Student: The target is the ligand-binding domain of an AsnC/Lrp transcription regulator from the PVC group, with this sequence: MDPLLQVLKARARESVDDLAALLNVTPDEVRTRMADYERRGVIRGYRAVLDEDEAAENKVVAIIEVKVTPEREGGFNHIAHRVCRFPEVVSAYLVSGQADLLLFIEGTDLRTVARFVSEKLSVIPGVTATATSFMLKTYKSHGFLMDAPDERERLSVSP

The starting design is a 75-residue minibinder: SRRERELERKLRRFEELRRELGEGTDYYRIAQARLEAVVKAEERGLSERRVERIYRVLKNFLEEVIAEYEERAAQ

Backbone model:
């Protein structure tokens, strides 16, 4: 994999000058290669990886395992594409094991999750079973360690 | 736990109402899954702040749907 992509996977906010120095290329080459990757869709986007507690992010995240029985030609891909169009779905994966799709759903409350399951997901022909879990705490996300285990609290406690 | 007992009472009330109205099966299943989440958060020793947030999401949902279902059942 191109070293530029490797660095961007970990640190997308690095300046062009810092990237150029790190990769031993010119800043113009970095700009050109990044623009090319964006245009070609190799880079699909950039986003911050947030610590939900520190950012006061108030959301309900559900993890839904979906069993699919294909009913006609292209049935699985059709179902996956239909599911991906719903704005509540922030990630969708074809997985091995007993389930077929693994979905990550975000909403501001439990009603959003319940409505998604009842009105959008379960009504799709070919969806035969769903099982819902809830994300209770994120320890690590996309390689970033969240909230060192109470280190700030431990350091602030003095005898 | 006090949280668990309160939520179980609300969940029983919701079950009664949804059976009377003949709907809400998926809503009930999601609420049950969330109650399990509350219990697990307590058992795994998550911070009081985090447990309270997990609990409050279910509490608010149940209060909302119970109120809606009671209103409809009275009509």
């Amino acid at each position: 994999m191109d070293p530029l992509l490797q660095v961007l996977k970990a640190r997308a906010r690095e300046s062009v000058d810092d990237l150029a120095a790190l990769l031993n290329v010119t800043p113009d080459e970095v700009r050109t290669r990044m623009a090319d990757y964006e245009r070609r869709g190799v880079i699909r986007g950039y986003r911050a990886v947030l610590d939900e507690d520190e950012a006061a992010e108030n959301k309900v995240v559900a993890i839904i395992e979906v069993k699919v029985t294909p009913e006609r030609e292209g049935g699985f891909n059709h179902i996956a594409h239909r599911v991906c169009r719903f704005p509540e779905v922030v990630s969708a994966y074809l997985v091995s094991g007993q389930a077929d799709l693994l979905l990550f759903i975000e909403g501001t409350d439990l009603r959003t999750v319940a409505r998604f399951v009842s009105e959008k997901l379960s009504v799709i022909p070919g969806v035969t079973a769903t099982a819902t879990s809830f994300m209770l705490k994120t320890y690590k996300s996309h390689g970033f360690l969240m909230d060192a285990p109470d280190e700030r609290e431990r350091l602030s406690v003095s005898p | 736990s006090r949280r668990e007992r309160e939520l179980e009472r609300k969940l029983r009330r919701f079950e009664e109402l949804r059976r009377e109205l003949g709907e809400g099966t998926d809503y009930y299943r999601i609420a049950q899954a969330r109650l399990e989440a509350v219990v697990k958060a307590e058992e795994r020793g998550l911070s009081e702040r985090r447990v309270e947030r997990i609990y409050r999401v279910l509490k608010n949902f149940l209060e909302e749907v119970i109120a809606e279902y009671e209103e409809r059942a009275a009509q």

Where do they meet?

Tutor: All the structures and binding outcomes here come from computation, not measurement. The binder's second and third helices lie against a target helix bearing Leu110, Arg111, Ala114, Val117 and Ser118, a strand bearing Thr132 and Phe134, and a loop bearing Leu136 and Lys137. Each step makes one mutation in the binder and compares it with the parent sequence, the best design so far.

Student: With valine in place of Ile30, does the binder gain or lose affinity?

Tutor: Neither; predicted affinity is conserved, and the parent stays. Ile30, in the second helix, touches the target's Leu110, Ala114, Val117 and Thr132. Valine, one carbon shorter, loses only Thr132, and its similar branched, nonpolar shape probably covers most of what matters.

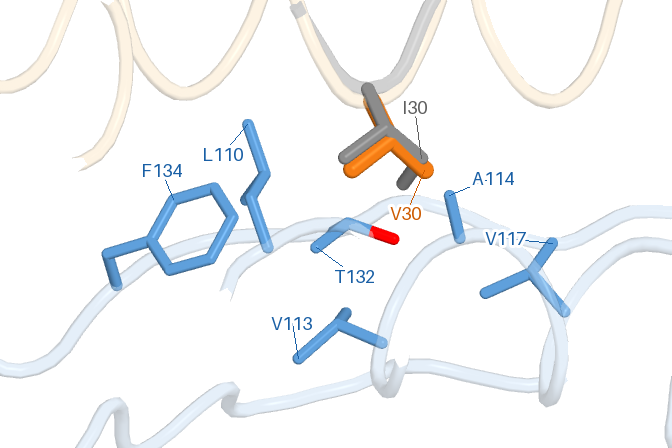
Valine (orange) in place of Ile30 (gray), with target residues in blue, including Leu110, Ala114, Val117 and Thr132. These views use one predicted model apiece and draw its polar contacts as dashes; the text follows the consensus of the predictions, so the two can differ.

Student: Does phenylalanine in place of Leu46 reduce binding?

Tutor: No, predicted binding holds, and leucine stays. Either side chain at this loop position rests against the target's Leu136 and Lys137. Some other contacts shift, but the larger ring finds no new partner.

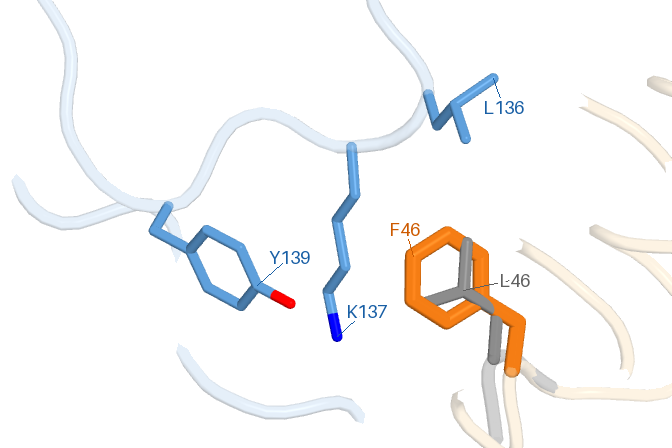
Phenylalanine in place of Leu46, with the target's Leu136, Lys137 and Tyr139.

Student: Does isoleucine in place of Arg34 hurt binding?

Tutor: Yes, it is predicted to hurt badly. Arg34, in the second helix, lies against the target's Leu110 and Phe134, whereas the variant has no reliable docked position. Those neighbors are hydrophobic, but perhaps a flexible arginine can bend away where isoleucine, branched close to the backbone, cannot.

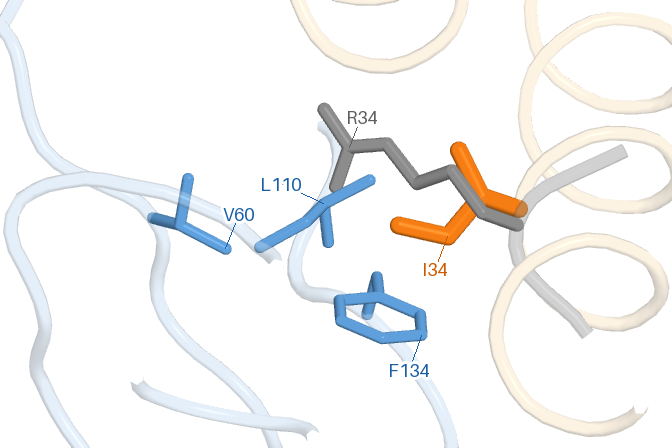
Isoleucine in place of Arg34, with the target's Val60, Leu110 and Phe134.

Student: How would you characterize isoleucine in place of Ala37?

Tutor: Severely impaired binding, by prediction. Ala37, one turn further along, sets its methyl group against the target's Phe134. With isoleucine the complex cannot be modelled with confidence, possibly because the added bulk holds the helix off the strand.

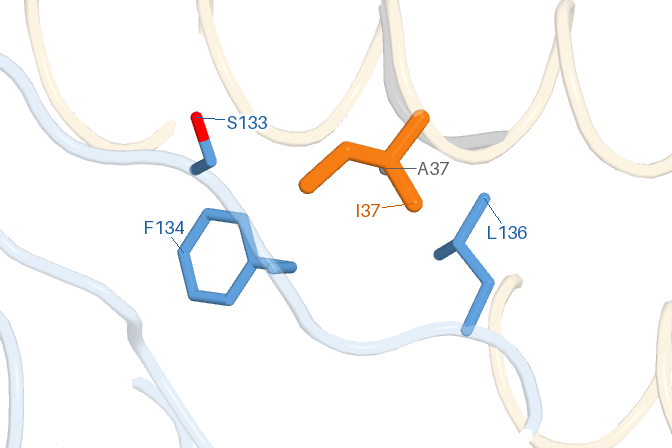
Isoleucine in place of Ala37, laid onto the earlier design's pose, with the target's Ser133, Phe134 and Leu136.

Student: Is affinity gained or lost with glycine in place of Arg34?

Tutor: Predicted affinity is gained, and this becomes the parent sequence. Glycine gives up the target's Leu110 and only grazes Phe134, while the binder's Asp26 picks up the target's Val117. Glycine usually costs helix stability, but removing the side chain may let the surfaces settle together. Crowding here would also fit the isoleucine result.

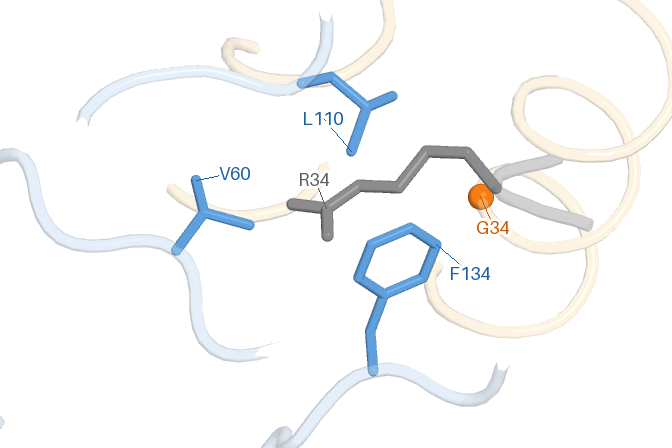
Glycine in place of Arg34, with the target's Val60, Leu110 and Phe134.

Student: Does threonine in place of Ile30 reduce binding?

Tutor: Yes, it reduces predicted binding. In this parent, Ile30 touches the target's Leu110, Ala114 and Thr132, and threonine keeps the first two. The similarly sized valine is tolerated in the earlier parent, so the likely cost is a hydroxyl group in nonpolar surroundings.

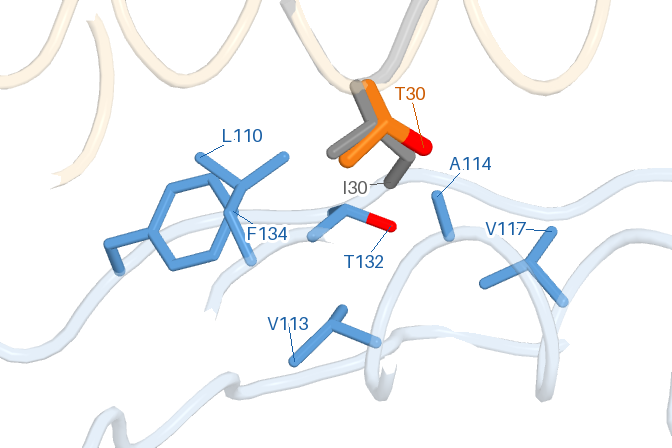
Threonine in place of Ile30, with the target's Leu110, Ala114 and Thr132.

Student: Does asparagine in place of Asp26 hurt?

Tutor: Yes, it hurts modelled binding. Asp26, early in the second helix, touches the target's Val117 and Ser118, while asparagine keeps only Ser118. The two are nearly the same size, so the lost charge may matter, though no salt bridge is there to explain it.

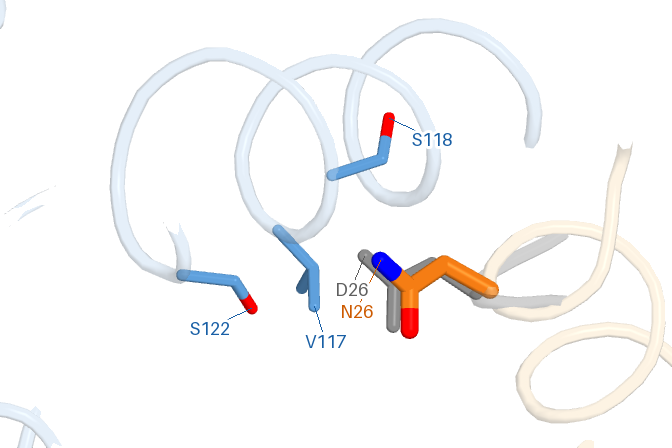
Asparagine in place of Asp26, with the target's Val117, Ser118 and Ser122.

Student: What is the outcome with leucine in place of Glu68?

Tutor: Predicted binding is impaired. Glu68, in the third helix, forms a salt bridge with the target's Arg111. Leucine hardly reaches that arginine and has no charge to offer it, which probably explains the drop. The binder's Asp26 also loses the target's Val117.

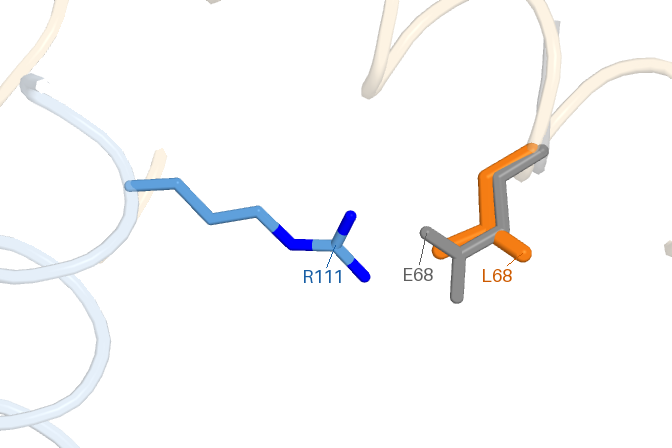
Leucine in place of Glu68, with the target's Arg111.

Student: Does tyrosine in place of Phe61 gain or lose affinity?

Tutor: Neither; computed affinity is conserved, so phenylalanine stays. Both rings reach from the third helix to the target's Leu110, Arg111 and Ala114. A hydrogen bond appears between the binder's Asp26 and the target's Ser122, without a clear benefit.

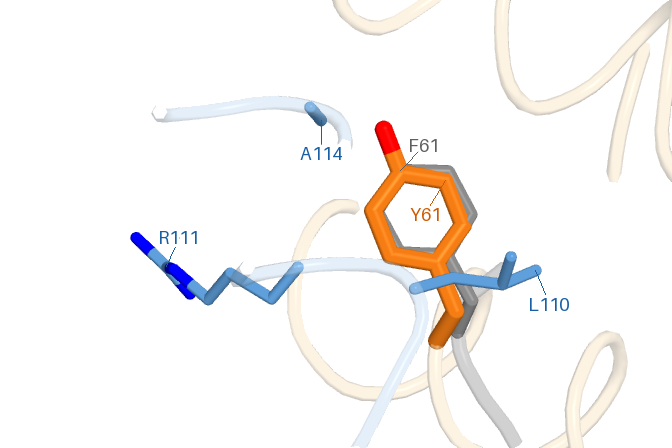
Tyrosine in place of Phe61, with the target's Leu110, Arg111 and Ala114.

Student: Does proline in place of Glu68 reduce binding?

Tutor: Yes, the predicted reduction is large. The salt bridge to the target's Arg111 goes, and no lasting contact replaces it. Proline also lacks the backbone hydrogen that a helix needs, which may be why it fares worse than leucine.

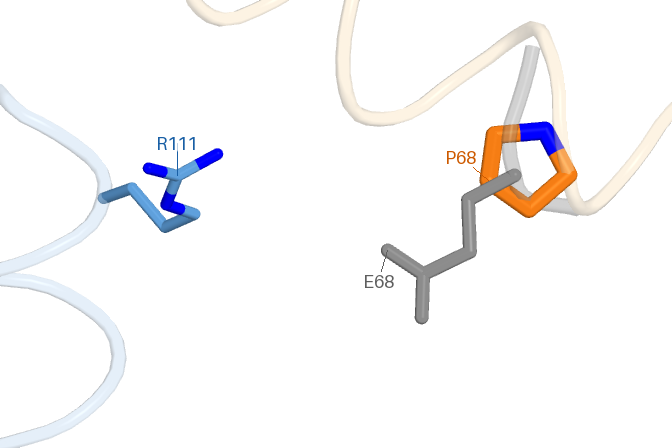
Proline in place of Glu68, with the target's Arg111.

Student: Does leucine in place of Ile30 hurt binding?

Tutor: Yes, predicted binding suffers greatly. Leucine keeps the target's Leu110, Ala114 and Thr132 and adds Val113 and Phe134, while the binder's Asp26 loses Val117. Touching more residues need not mean fitting better. Leucine branches further from the backbone than isoleucine or valine, and may push the helix out of position.

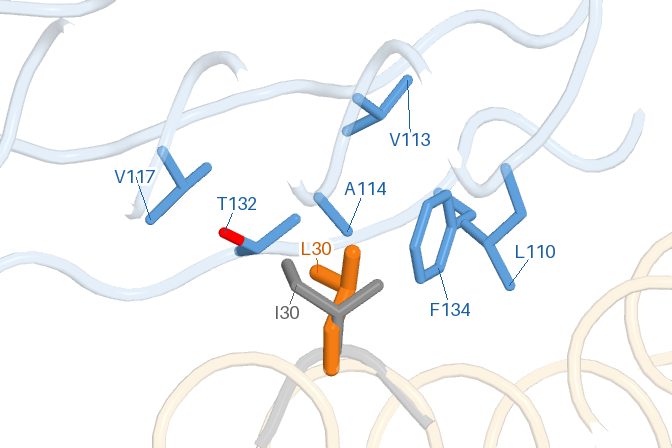
Leucine in place of Ile30, with the target's Leu110, Val113, Ala114, Thr132 and Phe134.

Student: How would you describe the outcome of lysine in place of Ala37?

Tutor: Greatly impaired binding, as modelled. Alanine's contact with the target's Phe134 gives way to an uncertain pose. As with isoleucine, size is the likely trouble, and lysine also brings a charge to a nonpolar surface.

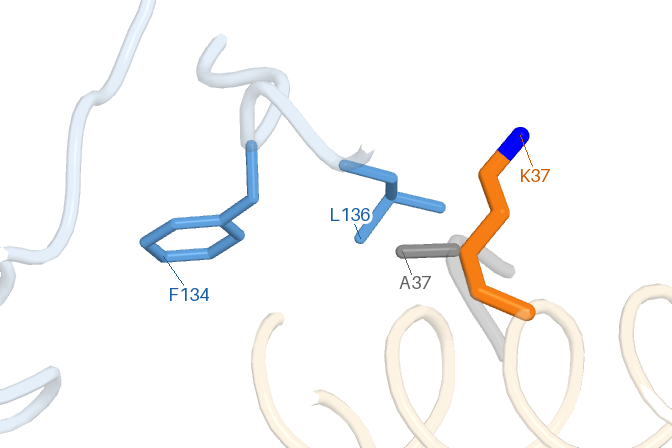
Lysine in place of Ala37, with the target's Phe134 and Leu136.

Student: Does the binder gain or lose affinity with arginine in place of Val57?

Tutor: It gains predicted affinity, and this is the new parent sequence, carrying Gly34 and Arg57. Val57, in the third helix, touches the target's Val60 and Leu110. Arginine keeps Val60 and hydrogen bonds to the backbone of the target's Lys59, so its long stem and polar tip both seem useful.

Other contacts move too, and may contribute. The binder's Leu58 meets the target's Leu110 as Ile30 leaves it, and Asp26 hydrogen bonds to the target's Ser122.

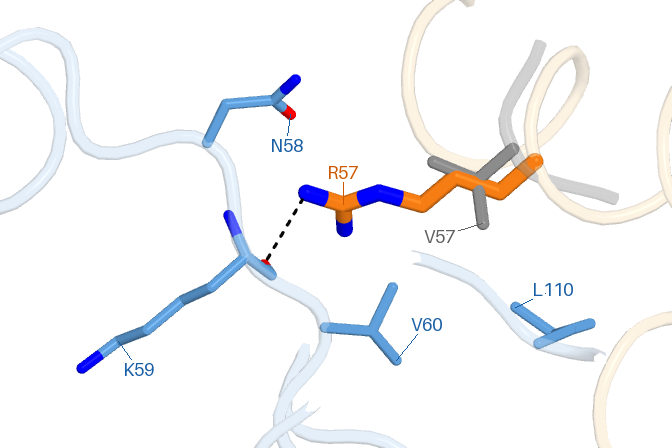
Arginine in place of Val57, with the target's Lys59, Val60 and Leu110.

Student: Does asparagine in place of Ser47 reduce binding?

Tutor: No, predicted binding holds, and serine stays. This loop residue already touches the target's Asp150 and makes a backbone hydrogen bond with it. Asparagine adds another hydrogen bond, which may gain little if water serves those groups equally well.

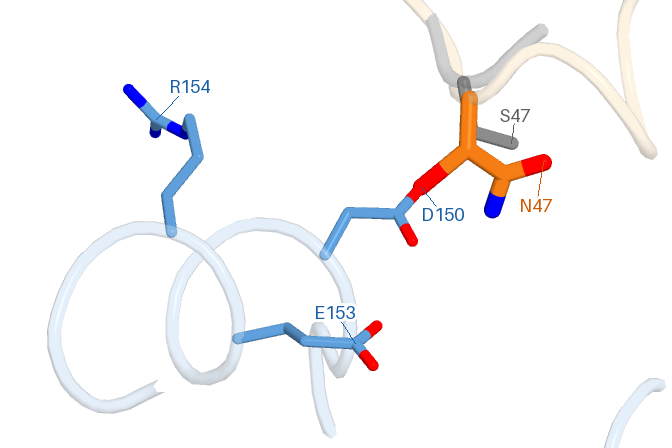
Asparagine in place of Ser47, with the target's Asp150, Glu153 and Arg154.

Student: Does valine in place of Glu68 hurt?

Tutor: Yes, it hurts computed binding. Valine makes no stable contact where glutamate pairs with the target's Arg111. Leucine, proline and valine all remove that salt bridge and all fare worse, which suggests the charge matters.

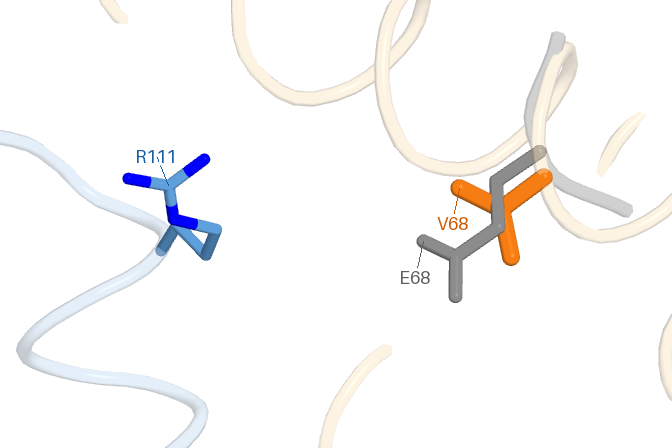
Valine in place of Glu68, with the target's Arg111.

Student: What outcome follows glutamate in place of Arg5?

Tutor: Unchanged predicted binding, so the parent stays. This position in the first helix has no regular contact with the target before or after, which is presumably why even a charge reversal is tolerated.

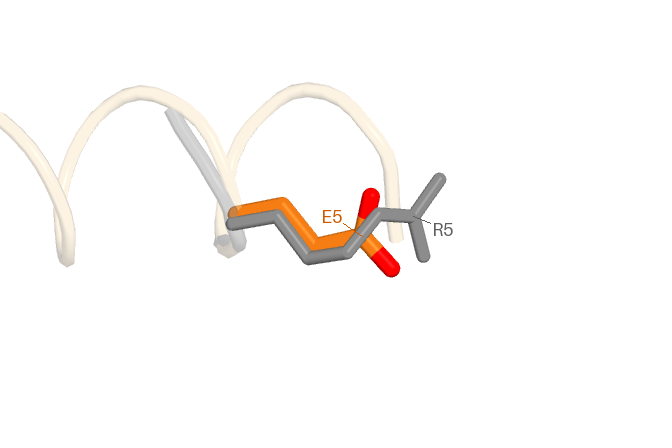
Glutamate in place of Arg5, with no target residue near enough to draw.

Student: Is affinity gained or lost with leucine in place of Ala37?

Tutor: A great deal of predicted affinity is lost. Alanine fits against the target's Phe134, but leucine leaves the binder without a dependable pose. Larger side chains behave this way here whether nonpolar or charged, pointing to a lack of room.

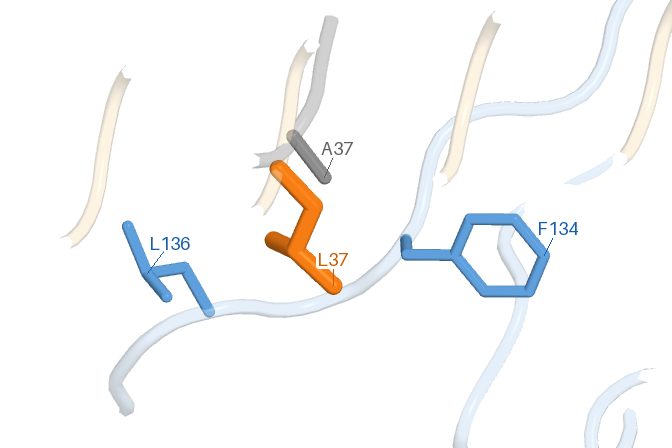
Leucine in place of Ala37, with the target's Phe134 and Leu136.

Student: Does arginine in place of Lys40 reduce binding?

Tutor: No, predicted binding holds, and lysine stays. Both long, positive side chains reach from the second helix to the target's Leu136, probably through their nonpolar stems. The binder's Leu46 also gains contact with Leu136, to no clear advantage.

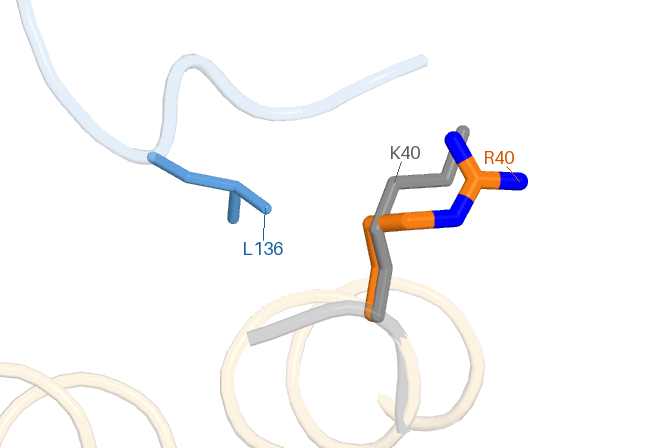
Arginine in place of Lys40, with the target's Leu136.

Student: Which design is best overall?

Tutor: The one with glycine in place of Arg34 and arginine in place of Val57. It is predicted to bind far better than the start, with a confidently modelled interface: SRRERELERKLRRFEELRRELGEGTDYYRIAQAGLEAVVKAEERGLSERRVERIYRRLKNFLEEVIAEYEERAAQ

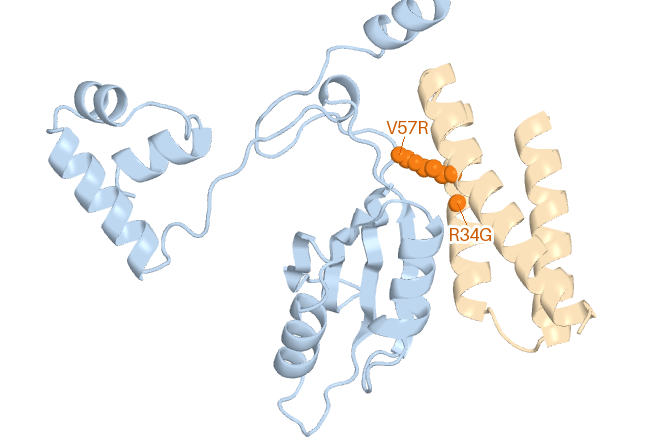
The whole final complex, with the target pale blue, the binder pale orange and the changed positions, 34 and 57, as orange spheres.

Student: So what does this target want from a binder?

Tutor: The predictions favor a close fit against the target's Phe134 and its helix around Ala114. In the binder, that means glycine at 34, alanine at 37 and a nonpolar residue branched near the backbone at 30, isoleucine or perhaps valine. An aromatic ring at 61, phenylalanine or tyrosine, covers the target's Leu110, Arg111 and Ala114.

Around that core, they favor Arg57 reaching the backbone of the target's Lys59, Glu68 pairing with its Arg111, and Asp26 beside its Val117 and Ser122. The binder's Tyr27 lies along the target helix, and its Arg50 and Arg53 pair with the target's Asp53, though no step tests these. Positions 5, 40, 46 and 47 tolerate the mutations tried without a predicted gain.

The predictions argue against anything larger than alanine at 37, isoleucine at 34, leucine or threonine at 30, and giving up the negative charge at 26 or 68, especially for proline at 68.